User: The target is a PspA-associated domain-containing protein.

Target sequence: MIVRIFGDQQYRLDDDRHGPLNELDDAVVTAVERGDQAGYRERFDALLAFVRSNGTPLADDELIGSDVLLPPDDLTFDEAGREFNGEGLVPDPADA

Starting minibinder sequence: QDYDSARFEDGTVIVNIFYKGENYDFEAPLKKKKDGSLVFEFSDDDVVLKIVVNGKKVSALYYAKSKSLARIGWLAYRNVAKLLKKLQ

Structure prediction before any mutation:
Amino acid sequence: MIVRIFGDQQYRLDDDRHGPLNELDDAVVTAVERGDQAGYRERFDALLAFVRSNGTPLADDELIGSDVLLPPDDLTFDEAGREFNGEGLVPDPADA
Amino acid sequence: QDYDSARFEDGTVIVNIFYKGENYDFEAPLKKKKDGSLVFEFSDDDVVLKIVVNGKKVSALYYAKSKSLARIGWLAYRNVAKLLKKLQ
Repeated sequence: MIVRIFGDQQYRLDDDRHGPLNELDDAVVTAVERGDQAGYRERFDALLAFVRSNGTPLADDELIGSDVLLPPDDLTFDEAGREFNGEGLVPDPADA
Repeated sequence: QDYDSARFEDGTVIVNIFYKGENYDFEAPLKKKKDGSLVFEFSDDDVVLKIVVNGKKVSALYYAKSKSLARIGWLAYRNVAKLLKKLQ
């Protein structure tokens, strides 16, 4: 799967990583829904770190569409309520 | 105050963003592929944003010369994707 982090790189991530990625996404949603500001910061950072450590960056001139799109790493807790409301940002495998 | 929106008007997708005192405006014609996908394609010297929606599936190509445009790119992406899903 192809993952874009806005303001960062685009990554190729093995499809067997979808489960762990979705769990991290769900954890961010939970923190936002509970109003847990410190938990949001830690979990969103962990979501992005997972992509960066488990993905292979694509070259900037590689014009390929992304399957998963993630916001910039400076997205604040106040802003996150609009972005992580409900199902999160990682699509279900059946919808991807 | 800050705002971000997208609308469809007369065959054109129009995005208006006011963020930290500056206006960012994007527009491009809405395209429809034979498979029913809706497509938004915007490109200038600083940014490429191409979004394809087919049912629940969304794919996007995003590139910008500067990291400082990342928030604007994100806001444009989210508004357009939401709009295109509604137009299907």

None of these binders has been made or assayed; their structures and binding effects are all predictions.

What happens if the binder changes from Y to E at position 77?

Model: The swap is predicted to be highly damaging. Y77, on the binder's helix, rests against target F6 and L69, and with glutamate the binder cannot be placed reliably. A charge probably suits this hydrophobic patch poorly. The starting design remains the parent, which is replaced only when a mutant improves on it.

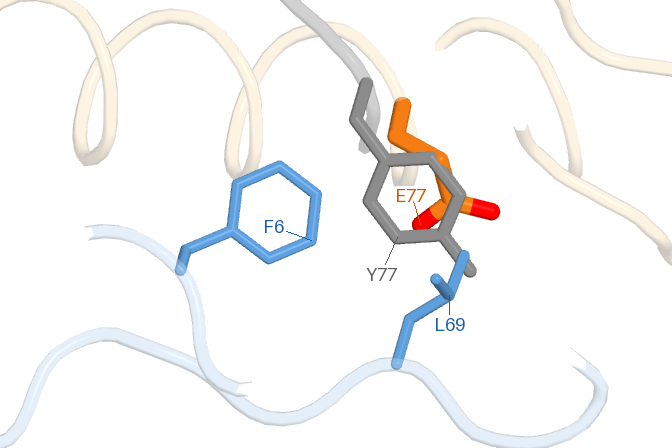
Y to E at position 77, with the old side chain gray, the new one orange, and target F6 and L69 blue. The close-ups each come from a single predicted structure, whose polar contacts are dashed; the discussion ignores those that don't recur across predictions.

User: What about A to V at position 70?

Model: Predicted binding is much weaker. Valine keeps this helix position's contacts with target F6 and P72 and adds G7. However, binder A60 loses its contact with target L69, and the backbone hydrogen bond to target S66 passes from A60 to binder V58. The extra bulk may shift how the binder sits.

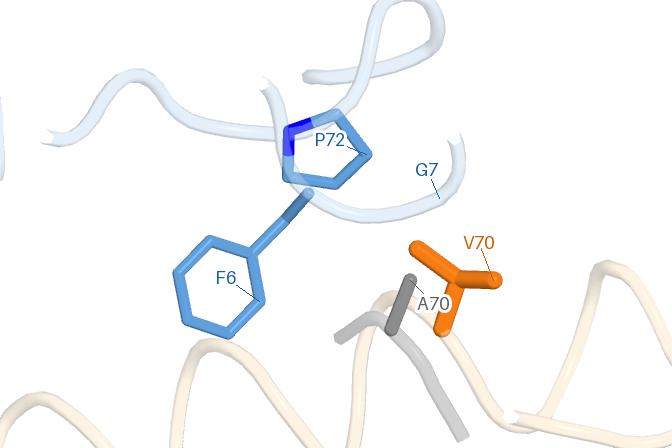
A to V at position 70, beside target F6, G7 and P72.

User: And Y to F at position 62 with Y to R at position 63?

Model: This mutant is predicted to bind worse. On the binder's interface strand, F62 retains the backbone hydrogen bond to target R4 and the packing against F6. Binder R63 hydrogen-bonds to the backbone of target D60, where the tyrosine simply packs. These contacts offer no clear reason for the drop.

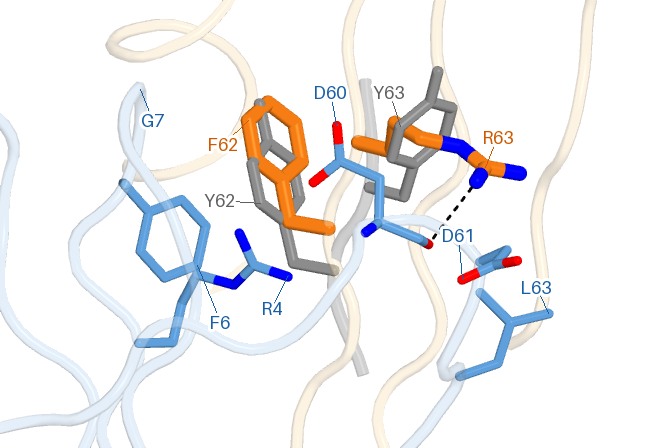
Y to F at position 62 and Y to R at position 63, near target R4, F6 and D60.

User: How does R to Y at position 71 fare?

Model: It is predicted to diminish binding. From the binder's helix, R71 forms salt bridges with target D74 and E79 and touches L75. Tyrosine gives up the bridges and lies against target P72, L75 and E79. Its rigid ring may fit too awkwardly to make the exchange worthwhile.

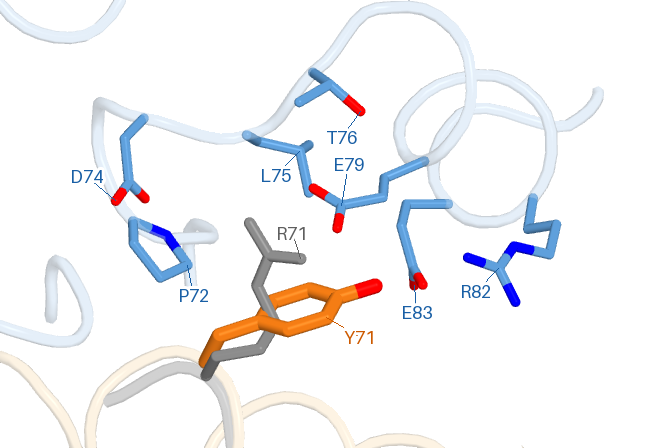
R to Y at position 71, among target P72, D74, L75 and E79.

User: What about A to M at position 70 together with W to L at position 74?

Model: The pair is predicted to be very damaging. W74, on the binder's helix, nestles among target F6, L69, L70, P71, P72, E83 and L89 and hydrogen-bonds to E83. The mutant has no dependable placement. Leucine may underfill that pocket, or methionine may crowd target F6 and P72 where alanine fits.

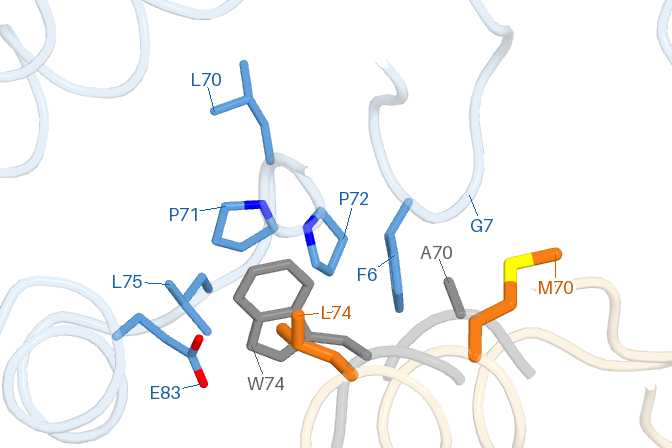
A to M at position 70 and W to L at position 74, with target F6, P71, P72 and E83.

User: What does K to L at position 56 do?

Model: The mutant is predicted to bind far worse. K56, in a binder loop, touches target D95, whereas leucine finds no lasting partner, and binder K57 loses D95 too. Lysine's positive charge may help hold the loop near this acidic residue.

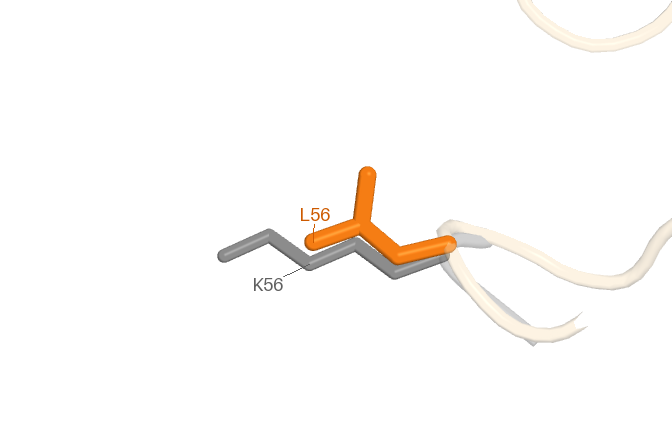
K to L at position 56, with the old binder laid onto the new pose and no target residue near enough to draw.

User: And S to T at position 59 with L to I at position 61?

Model: Together they are predicted to boost binding, and this mutant becomes the parent. Both lie on the interface strand. Binder T59 grazes target S66 and D67, where serine grazes only S66, and binder I61 rests on target I64, where leucine also reaches L63. The contacts do not explain the gain. Both new residues are beta-branched and may steady the strand, though neither can be credited alone.

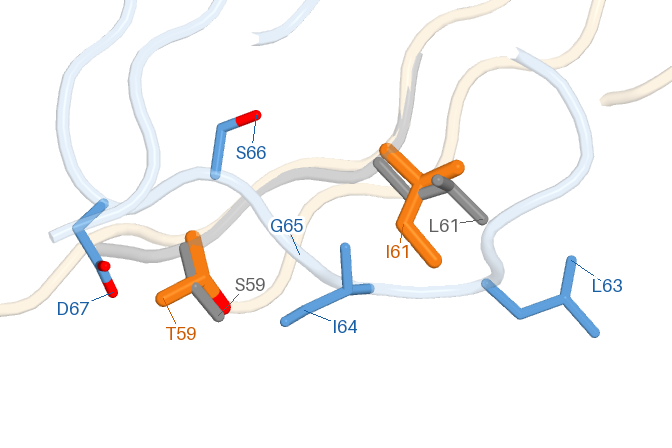
S to T at position 59 and L to I at position 61, alongside target L63, I64, S66 and D67.

User: How about W to F at position 74 with R to K at position 78?

Model: Predicted binding is far weaker than the new parent's. The smaller ring loses target L69 and L89 and the hydrogen bond to E83. One helical turn away, lysine touches target E83 without arginine's salt bridge. Either loss could matter.

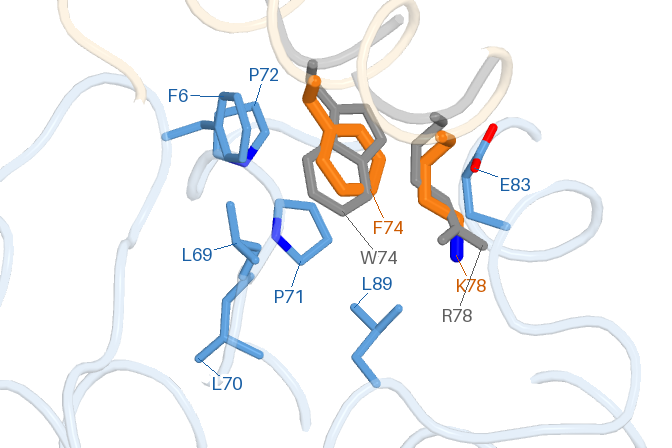
W to F at position 74 and R to K at position 78, with target F6, L69, E83 and L89.

User: What follows from I to A at position 61 and W to E at position 74?

Model: They are predicted to diminish binding sharply. No trustworthy arrangement of the complex emerges. Glutamate puts a negative charge in a largely hydrophobic pocket beside target E83, a likely mismatch, while alanine offers less surface to target I64.

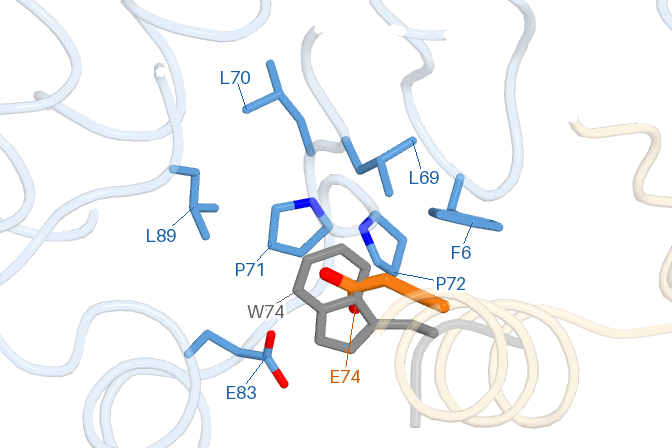
W to E at position 74, among target F6, L69, P72, E83 and L89.

User: And Y to I at position 62 with Y to K at position 63?

Model: This mutant is predicted to bind much worse. Isoleucine still meets target F6 and lysine still meets target D60, but the backbone hydrogen bond to target R4 disappears. Neighboring binder residues lose target I64, G7 and P72, suggesting that the strand and helix settle differently.

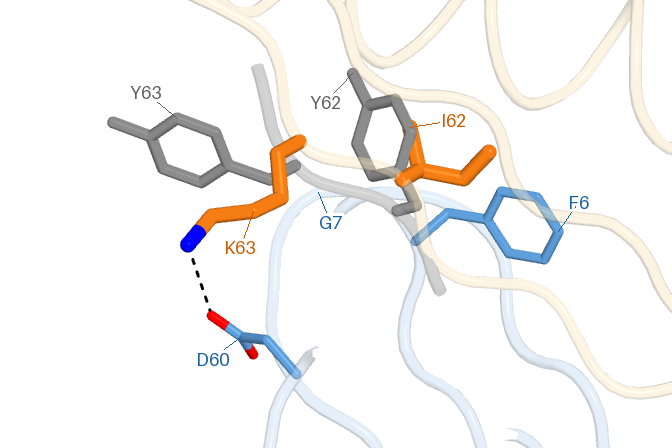
Y to I at position 62 and Y to K at position 63, with the old binder laid onto the new pose near target F6, G7 and D60.

User: What about Y to F at position 62 alone?

Model: It is predicted to be highly damaging. Phenylalanine keeps the contacts with target R4 and F6, yet binder Y63, K67 and A70 lose target D60, G7 and P72, respectively. The tyrosine hydroxyl seems to matter, although its direct contacts do not show why.

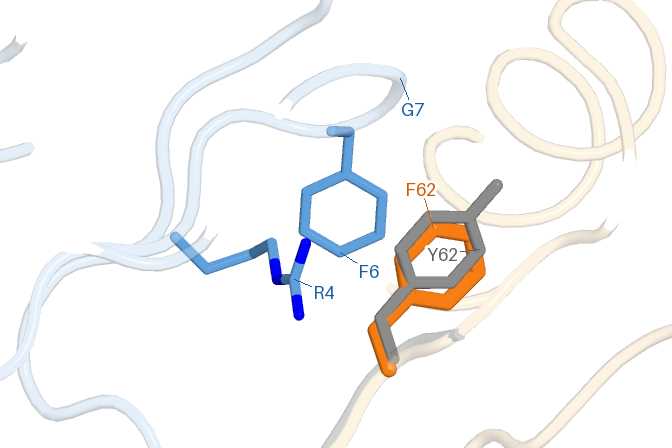
Y to F at position 62, beside target R4, F6 and G7.

User: How does A to L at position 60 fare?

Model: Predicted binding becomes much weaker. This strand position keeps its backbone hydrogen bond with target S66 and its contact with L69, and leucine also reaches F6. Elsewhere, contacts with target I64, D60 and G7 vanish, so the larger side chain may lever the strand out of place.

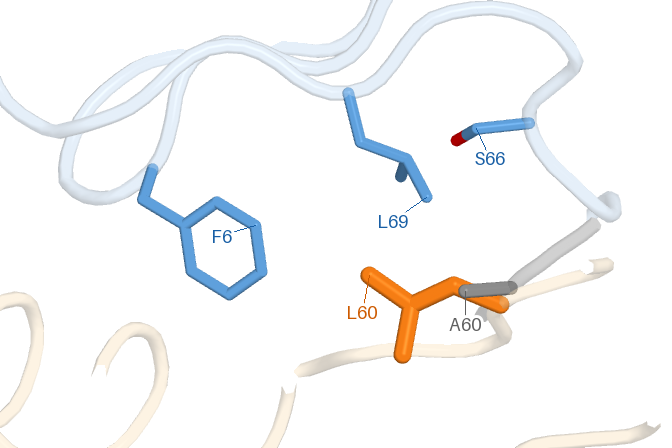
A to L at position 60, near target F6, S66 and L69.

User: And K to P at position 56 with Y to R at position 77?

Model: The combination is predicted to bind far worse. Proline loses the loop's contact with target D95. Arginine still lies against target F6 and L69, but brings a charge to their hydrophobic surface, and binder R78 ends up near the similarly charged target R82. Both swaps may contribute.

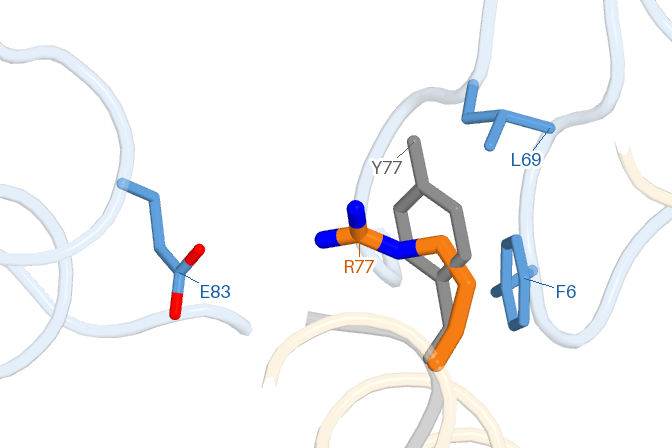
Y to R at position 77, with target F6, L69 and E83.

User: What does Y to E at position 77 do in the current parent?

Model: Again it is predicted to diminish binding greatly. This time the binder can be placed, and glutamate touches target L69 but loses F6. Contacts with target I64, D60 and G7 also go, consistent with the aromatic ring helping to seat the binder.

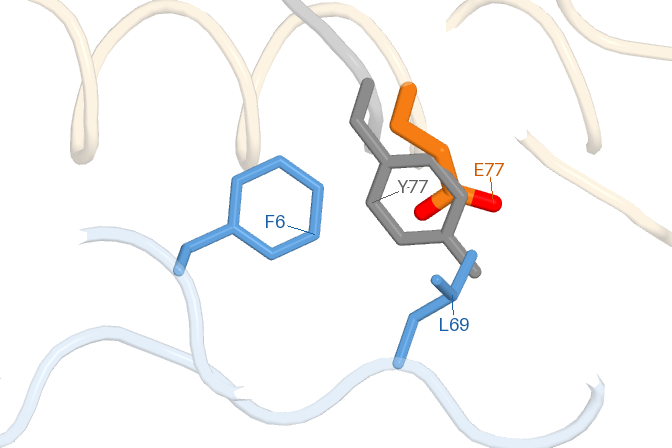
Y to E at position 77, beside target F6 and L69.

User: What about V to A at position 58?

Model: Predicted binding is weaker. Valine only brushes target S66 and D67, and alanine brushes those and L69, so the contacts explain little. Valine may support the binder's strand better.

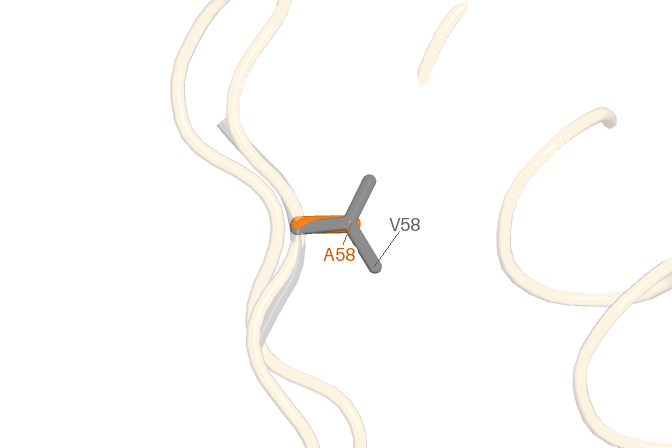
V to A at position 58, with no target residue near enough to draw.

User: And A to D at position 70 with R to A at position 71?

Model: These swaps are predicted to be severely damaging. Aspartate touches target F6 and hydrogen-bonds to the backbone of G7, but loses P72. Binder A71 merely skims target P72, giving up arginine's salt bridges and its contact with L75. A charge beside target F6 and the missing bulk are both plausible costs.

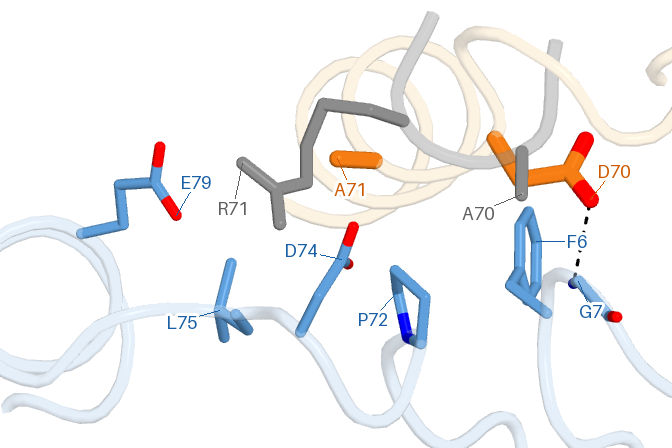
A to D at position 70 and R to A at position 71, among target F6, G7, P72, D74, L75 and E79.

User: How about W to Y at position 74?

Model: The mutant is predicted to bind much worse. Tyrosine retains target F6, L70, P71 and P72 and gains F84, but loses L69, L89 and E83. Binder R78 also loses its salt bridge with target E83. A single ring apparently cannot match tryptophan's breadth and hydrogen-bond geometry.

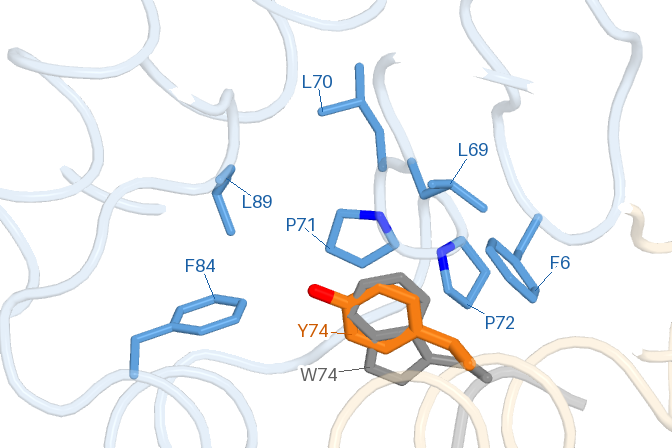
W to Y at position 74, surrounded by target F6, L69, L70, P71, P72, F84 and L89.

User: What happens with R to M at position 71?

Model: The swap is predicted to be advantageous, making this mutant the parent. Methionine gives up the salt bridges with target D74 and E79 and settles against P72 and L75, while binder A70 gains target F6. A flexible hydrophobic chain may fit this surface better than arginine or a stiff tyrosine ring, and exposed salt bridges often contribute little.

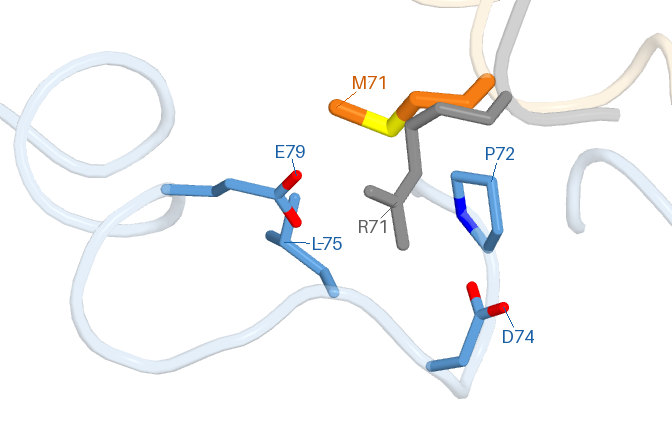
R to M at position 71, among target P72, D74, L75 and E79.

User: And N to K at position 54?

Model: It is predicted to be tolerated, with binding about the same. Neither residue at this strand position makes lasting contact with the target, although binder A70 loses target F6. The parent keeps its asparagine.

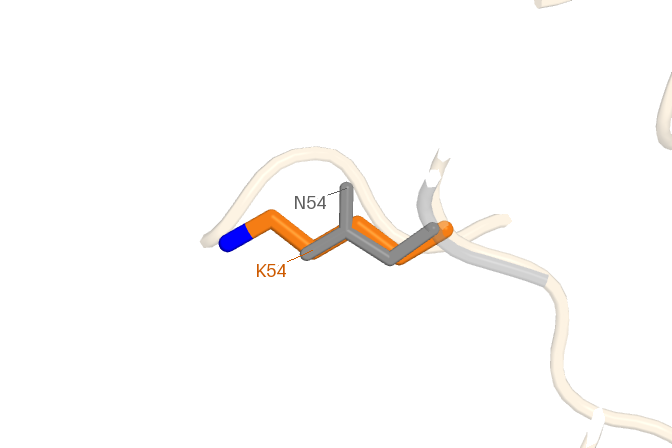
N to K at position 54, with no target residue close enough to show.

User: Which design comes out best, and what does this target want from a binder?

Model: The best carries S to T at position 59, L to I at position 61 and R to M at position 71. It is predicted to bind far better than the start, with a confidently modelled interface.

Final sequence: QDYDSARFEDGTVIVNIFYKGENYDFEAPLKKKKDGSLVFEFSDDDVVLKIVVNGKKVTAIYYAKSKSLAMIGWLAYRNVAKLLKKLQ

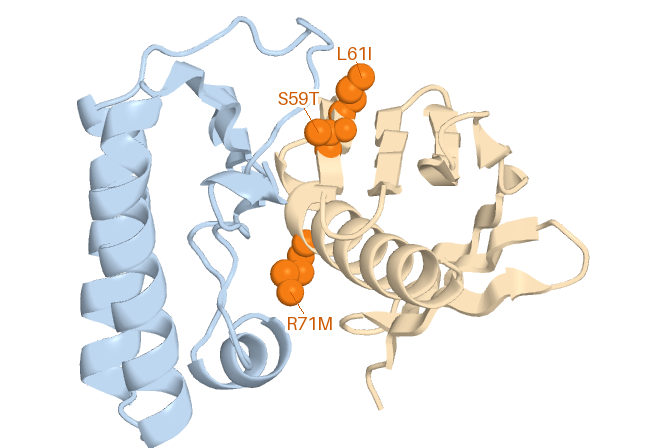
The final complex, with the target pale blue, the binder pale orange and the side chains that differ from the start as orange spheres.

On the binder's helix, the predictions favor tryptophan at 74 filling the pocket around target F6, tyrosine at 77 covering target F6 and L69, a small alanine at 70, and flexible, hydrophobic methionine at 71 against target P72 and L75. Arginine at 78 pairs with target E83, though its contribution is not isolated.

Along the binder's strand, they favor alanine at 60, whose backbone pairs with target S66, tyrosine at 62 beside target R4 and F6, valine at 58, and the beta-branched pair at 59 and 61. In the loop, they favor lysine at 56 near target D95.

They disfavor extra bulk at binder positions 60 and 70, smaller side chains at 74, charge at 77, and replacing Y62 or K56. An added contact is not enough to improve predicted binding, particularly when neighboring residues lose theirs.